The binder covered a surface of the bacterial tRNA threonylcarbamoyladenosine biosynthesis protein TsaE made up of an exposed β-strand, the loop leading into it and a neighboring helical stretch. All structures and outcomes described here were computed by comparing predicted complexes, and none was measured.

Target sequence: MKKIITESFEQTQKLGSELAQSLNGGEVLALHGDLGSGKTTFMQGFAKGLGIKRNIISPTFIIMRTYVMQGEEERGKGKAIQNLYHVDLYRIENERDVEGLGLFELLGEKENIVAIEWPEKIENLLPKDKIDIYFEYMMDDKRSITFST

Starting minibinder of 65 residues: MKEYDSLQDIILSIVKEFRDEGKDVSDIDIVVLYDKDGRLLVRVYIVYDGNVPIKLVRVRERRHR

Co-folded model of the target and the binder:
């Protein structure tokens, strides 16, 4: 595991952007952490790193928000990524509802990146090669962000 | 009410439908609801060019896992 301490919203966003620029499509991000731990800030940077110019907002009350990449500028030269799916499982009480929606069909597709908040709701159903990211509030603008390796 | 095979099917079908009409979808928001019989309903908010039409759809029940 690699632990990084960020000291500002801008640093947290930069970390997200750097990860996004390293990805080629098909990745699943499992975002662990409580409300206020930096997940949305990280995702704002992540989306910018993918070339998405629109604002990212938390989908906590909207199970899933899909960001469809617009035009060749957002898709980038040579990149296969077409969609960012930002999923929040907070309100899900039954794992079978997730299965019944067919969420797992989005996972592993080269054209997609899927970022999942509250991934423990479906822990046993996520792919083993997922990227686990752990967010912890420290104080003020400081956050602890830990990547599994 | 339209039925789809999955969330992916909903999203790809809607994007294609709108794109075929010259409408460039930027976002799709999915809200899961339950009807009076306890079955899942999916409310879909579709964002294009400052408009947000809403569709109410279902995902077909699966017979296997």
């Amino acid at each position: 595991m690699k632990k990084i301490i960020t000291e500002s919203f801008e640093q947290t966003q930069k970390l997200g952007s750097e990860l996004a620029q390293s990805l080629n499509g098909g990745e699943v991000l499992a975002l662990h952490g409580d409300l206020g731990s930096g997940k949305t800030t990280f995702m704002q940077g992540f989306a910018k790193g993918l070339g998405i110019k629109r604002n990212i907002i938390s989908p906590t009350f909207i199970i899933m928000r899909t960001y469809v990449m617009q035009g060749e500028e957002e898709r980038g030269k040579g990149k296969a990524i077409q969609n960012l799916y930002h999923v929040d499982l907070y309100r899900i009480e039954n794992e079978r509802d997730v299965e019944g929606l067919g969420l797992f069909e989005l996972l592993g597709e080269k054209e997609n990146i899927v970022a999942i908040e509250w991934p423990e709701k479906i822990e046993n159903l996520l792919p083993k090669d997922k990227i686990d990211i752990y967010f912890e509030y420290m104080m003020d603008d400081k956050r602890s962000i830990t990547f599994s390796t | 009410m339209k039925e789809y095979d999955s969330l992916q099917d909903i999203i790809l079908s809607i994007v294609k439908e709108f794109r075929d009409e010259g409408k460039d979808v930027s976002d799709i928001d999915i809200v899961v609801l339950y009807d009076k019989d306890g079955r899942l309903l999916v409310r879909v908010y579709i964002v294009y060019d400052g408009n947000v039409p809403i569709k109410l759809v279902r995902v077909r029940e699966r017979r296997h896992r």

The binder's first strand paired with the target backbone between I63 and V68, while its helix lay against target M64, T66, Y85, L101, E105 and L106. Each step mutated the working design, meaning the best binder so far, and was judged against it. Only improvements were carried forward.

For the V32N variant, predicted affinity for the target fell. Binder V32, on the first strand, had rested against target I63 and L101, whereas the variant could not be placed reliably. An amide probably paid a desolvation cost between these nonpolar side chains.

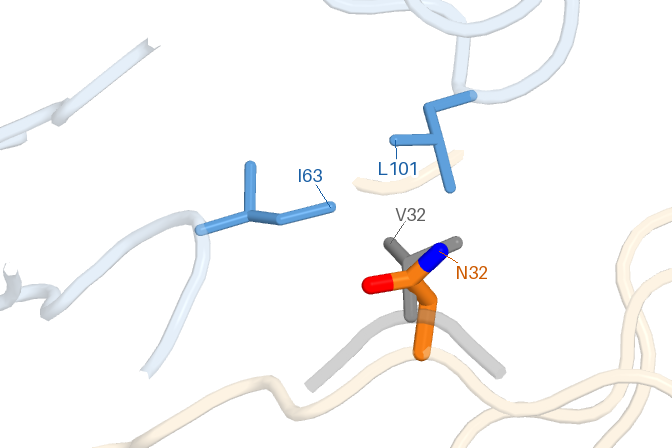
V32N beside target I63 and L101, with the old side chain in gray, the new in orange and target residues in blue. Throughout, dashed lines are the polar contacts of just the one model drawn; a bond that most other predictions lack is treated as absent in the text.

All told, the L7I+V25F variant was predicted to bind more weakly. In the binder, helix residue L7 had contacted target M64 and L101, and loop residue V25 had made a backbone hydrogen bond to target Q70. No dependable arrangement emerged, and neither mutation could be blamed alone.

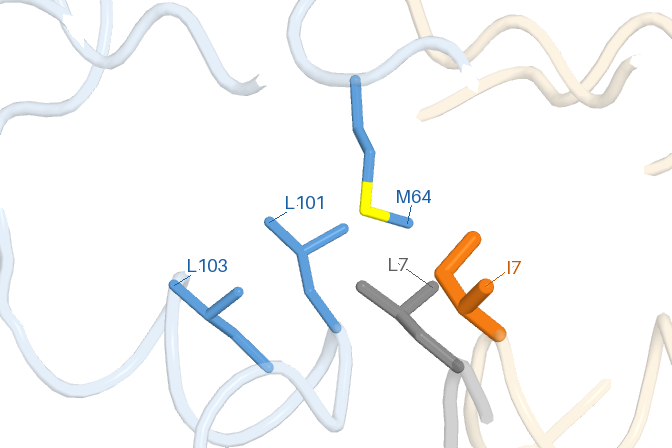
L7I with target M64, L101 and L103.

D27W, in the first strand, seemed favorable to modelled binding and entered the working design. The aspartate's salt bridge to target R54 gave way to packing against target R54, R65 and Y67. Covering the tyrosine and the long arginine side chains was apparently worth more than an exposed ion pair.

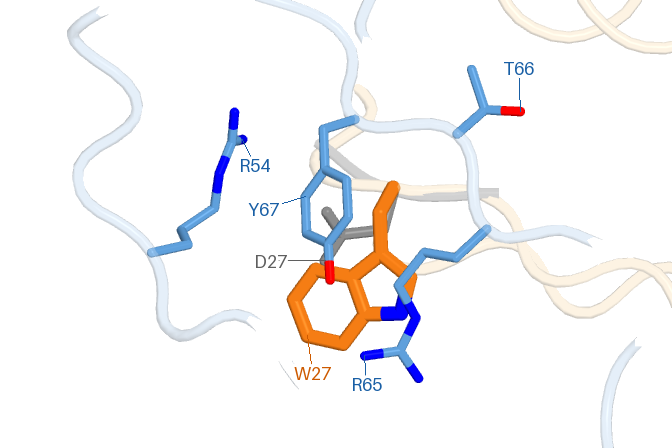
D27W with target R54, R65, T66 and Y67.

The computed interaction of the D29W variant lost much strength against the working design. Binder D29, on the same strand, had touched target I62 and formed a salt bridge with target R65. Tryptophan left the complex poorly defined, plausibly through lost charge, added bulk or both.

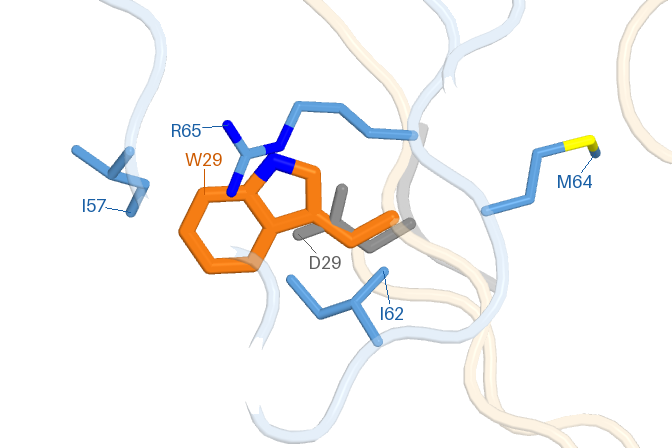
D29W with target I57, I62, M64 and R65.

Upon W27I+V32L, the complex was predicted to form far more readily, and both mutations were kept. Binder I27 still met target R54, R65 and Y67, and binder L32 still met target I63 and L101, although binder L40 lost target D97. The unchanged partners suggested a better fit of shape, but the credit could not be divided.

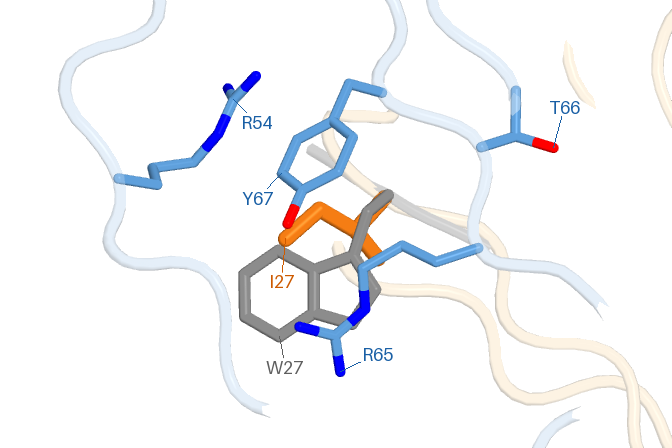
W27I with target R54, R65, T66 and Y67.

On this prediction, D9E would make binding about the same. Neither acid at this helix position held a lasting contact with the target, which probably explained the indifference.

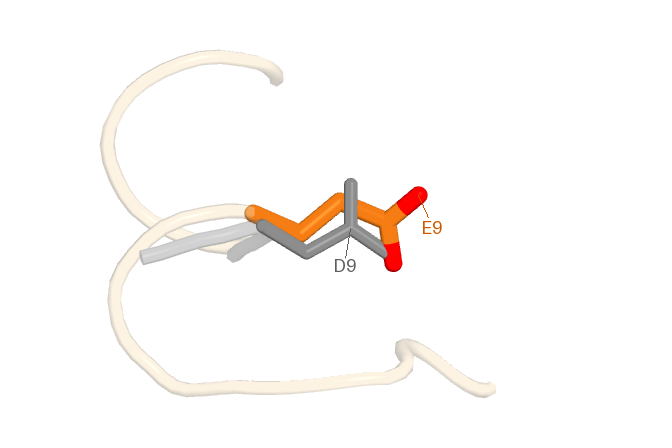
D9E, with no target residue near enough to be drawn.

For the V47Y variant, predicted affinity rose, and the mutation joined I27 and L32 in the working design. Valine on the second strand had made no persistent contact, while tyrosine reached target I56. Binder I27 also gained target I56, and binder L40 regained target D97. The longer side chain seemed to extend the nonpolar interface onto the target loop.

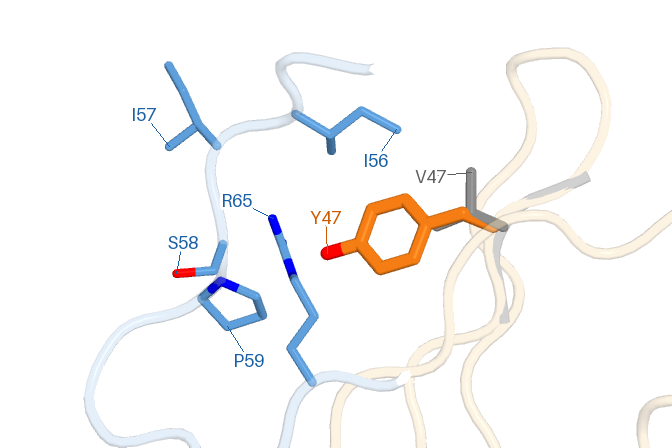
V47Y with target I56, I57, S58, P59 and R65.

Overall, the S26E+V59H variant was expected to bind far more weakly. Binder E26 kept the strand's backbone bond to target V68 and added a salt bridge to target R54. However, H59 in a binder loop only grazed target L101, where valine had packed, and binder D29 lost target P59. Uncovering L101 was a plausible cause, though neither mutation was tested alone.

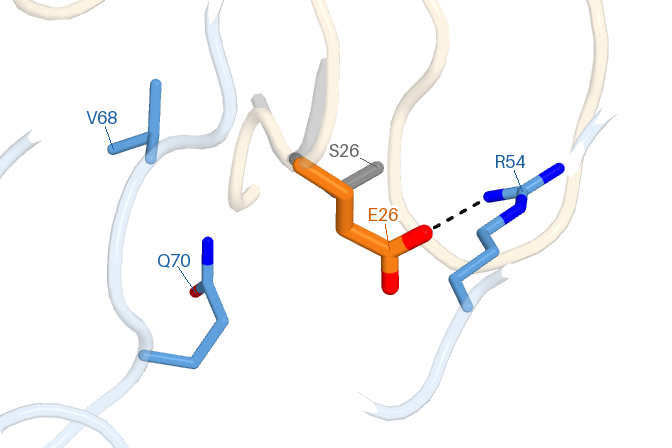
S26E with target R54, V68 and Q70.

I11V, placed in the working design, appeared inconsequential for predicted binding. The shorter helix residue kept target T66 and Y85 but lost M64. Binder Q8 traded packing on target E105 for a hydrogen bond to target N112, and binder I27 gained target R54, so the changes may have balanced.

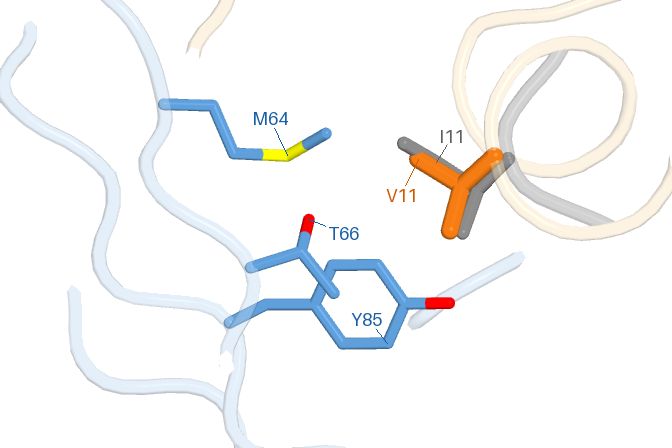
I11V with target M64, T66 and Y85.

The modelled interaction of the Q8N variant roughly kept its strength. Glutamine in the binder helix had lain against target E105 and L106 and hydrogen-bonded to the E105 backbone. Asparagine retained only L106, and binder L40 lost target D97, suggesting that the missing contacts contributed little.

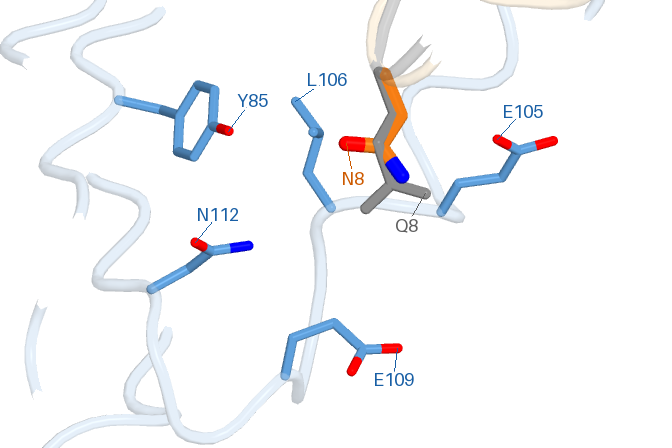
Q8N with target Y85, E105, L106, E109 and N112.

Upon V25H, the complex was predicted to form far less readily. Valine in this binder loop had only brushed target V68 and Q70, yet the variant had no convincing placement. Such light contacts did not explain the size of the loss.

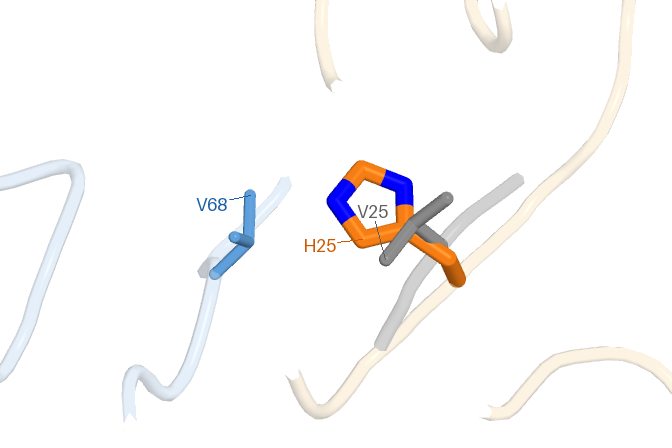
V25H with target V68.

By prediction, L7K+Y47F would make binding much weaker. Binder K7 left target M64 and L101 for G100 and G102, and binder F47 no longer held target I56. The whole binder shifted, and despite some new contacts its I11 parted from target M64, T66 and Y85. A charge in the hydrophobic site was the likelier cause, although the lost hydroxyl may also have mattered.

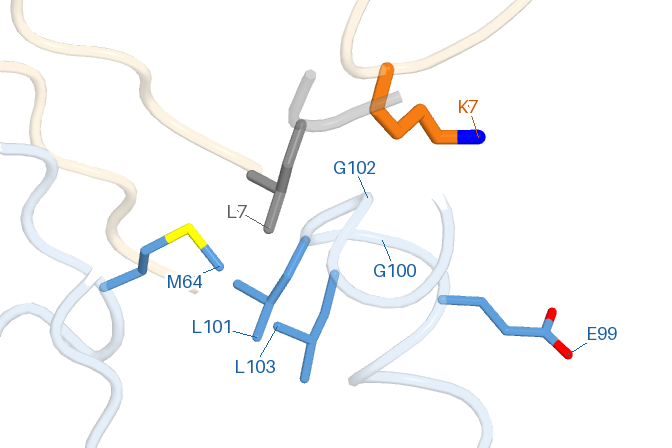
L7K with target M64 and E99 through L103.

For the Y45F variant, computed affinity stayed about level. Either ring on the second strand rested on target P59, and binder R62 gained a salt bridge to target E105. The hydroxyl thus looked dispensable.

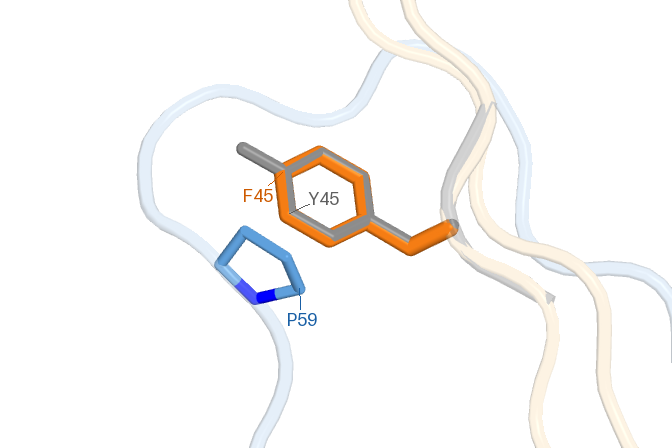
Y45F with target P59.

Taken together, S26Y+Y45E was predicted to bind much as before. Binder Y26 preserved the packing on target R54 and the backbone bond to target V68. Binder E45 gave up target P59 and only skimmed T60, and binder D29 lost P59 too. Unless the new tyrosine compensated, covering that proline mattered little.

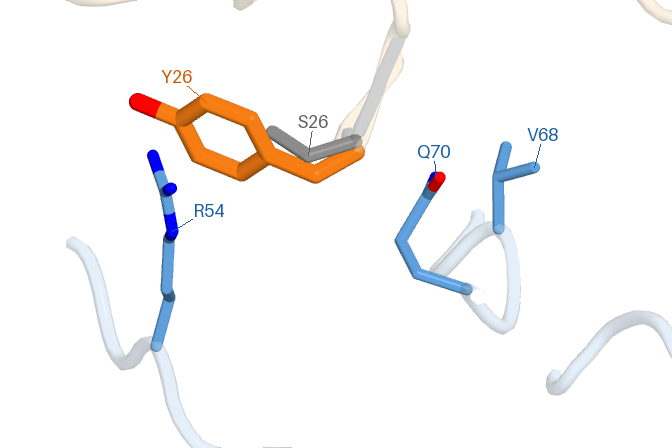
S26Y with target R54, V68 and Q70.

I27E seemed strongly unfavorable to modelled binding. Glutamate made a salt bridge to target R54 and kept target R65 and Y67, but lost I56. Binder I11, D29 and L40 also lost target M64, P59 and D97, respectively. As with the original aspartate, charge pairing here appeared a poor substitute for nonpolar packing.

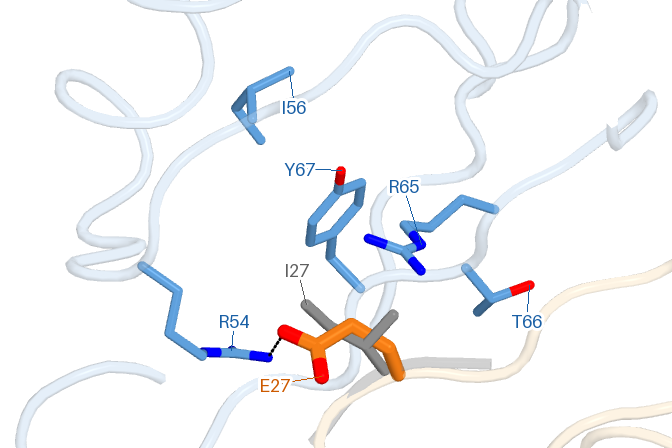
I27E with target R54, I56, R65, T66 and Y67.

The predicted interaction of the V31D variant lost strength. This first-strand position still touched target I62, but binder I27, D29 and I30 lost packing on target I56, P59 and I63, respectively. A carboxylate against isoleucine probably unsettled the strand's fit.

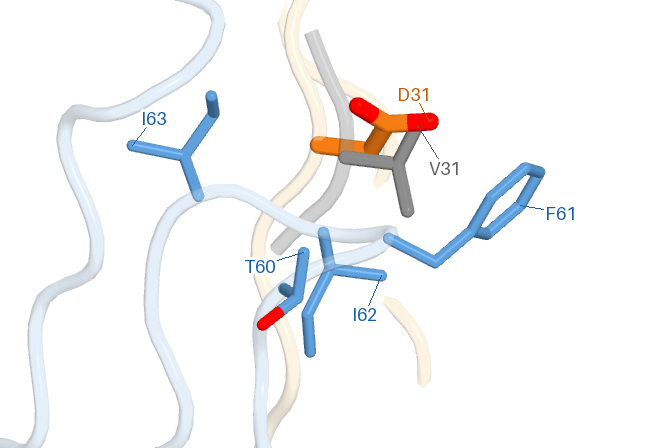
V31D with target T60, F61, I62 and I63.

Upon I27Y+Y47W, the complex was expected to form far less readily. Binder Y27 lay on target R54, R65 and Y67, while binder W47 scarcely reached R65. Neither retained target I56, and binder D29 and Y45 lost target P59. Since tryptophan had earlier been accommodated at position 27, the fault may have lain with W47 or with crowding between the two enlarged residues.

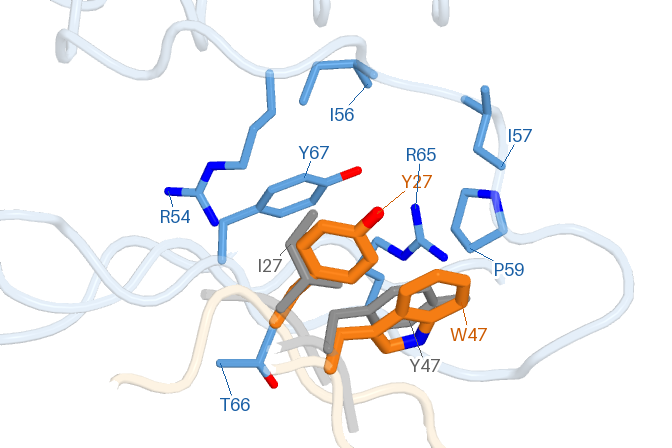
I27Y+Y47W with target R54, I56, P59, R65 and Y67.

On this prediction, L7G would make binding far weaker. Glycine kept the backbone hydrogen bond to target L101 but had no side chain to set against M64 and L101. Binder L40 and V59 also lost L101, and binder Q8 lost packing on target E105. Leucine therefore seemed to organize a hydrophobic cluster, and glycine may additionally have loosened the helix.

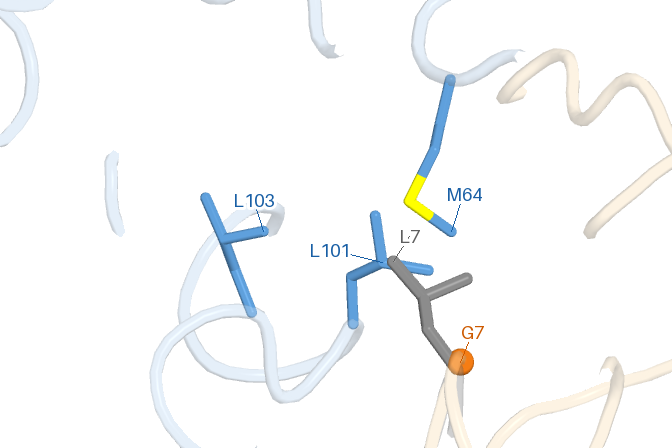
L7G with target M64, L101 and L103.

The computed interaction of D29W, now made in the working design carrying I27, L32 and Y47, again lost much strength. Aspartate had contacted target P59 and I62 and paired with the charge of target R65, and without it no reliable complex was obtained. The same result in two backgrounds suggested that this site suited a small acid much better than a large ring.

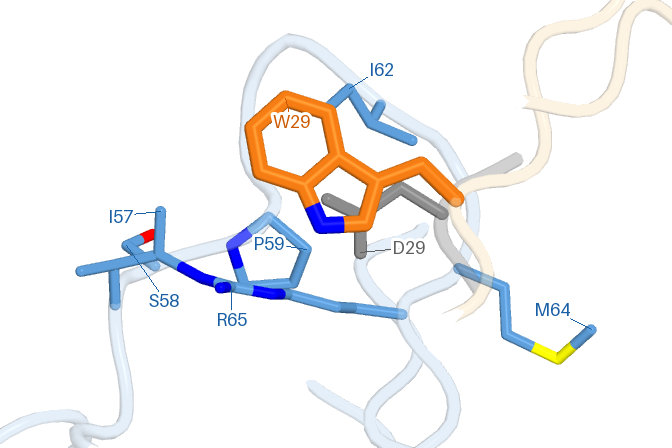
D29W with target I57, S58, P59, I62, M64 and R65.

The best design overall carried D27I+V32L+V47Y. Its interface was modelled with confidence, and it was predicted to bind far more strongly than the start.

Final sequence: MKEYDSLQDIILSIVKEFRDEGKDVSIIDIVLLYDKDGRLLVRVYIYYDGNVPIKLVRVRERRHR

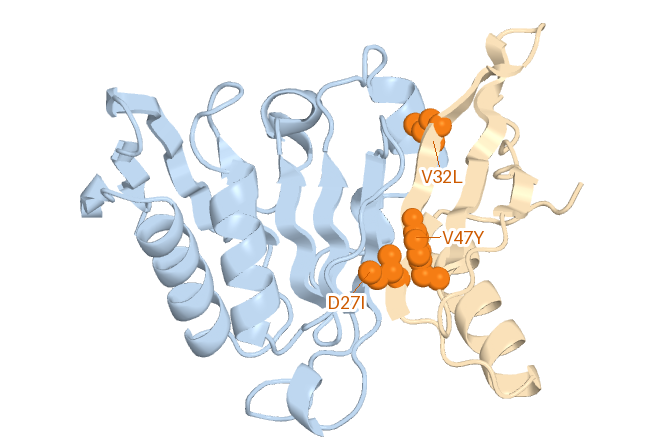
The whole final complex, with the target in pale blue, the binder in pale orange and the side chains that differ from the start as orange spheres.

The predictions favored a binder whose residues 26, 28 and 30 paired through the backbone with the target strand, flanked by nonpolar packing. Around target I63, M64 and L101, they favored leucine at binder position 7 and an aliphatic residue at 32, probably supported by L40 and V59. Around target I56, R65 and Y67, they favored isoleucine at binder position 27 and tyrosine at 47. Valine was preferred at binder positions 25 and 31, and aspartate at 29, opposite target R65. Binder positions 8, 9, 11 and 45 tolerated conservative changes, and 26 accepted tyrosine alongside Y45E. The changes to avoid were glycine and probably charge at 7, histidine at 25, acids at 27 or 31, tryptophan at 29, asparagine at 32, and larger aromatics at 27 and 47 together.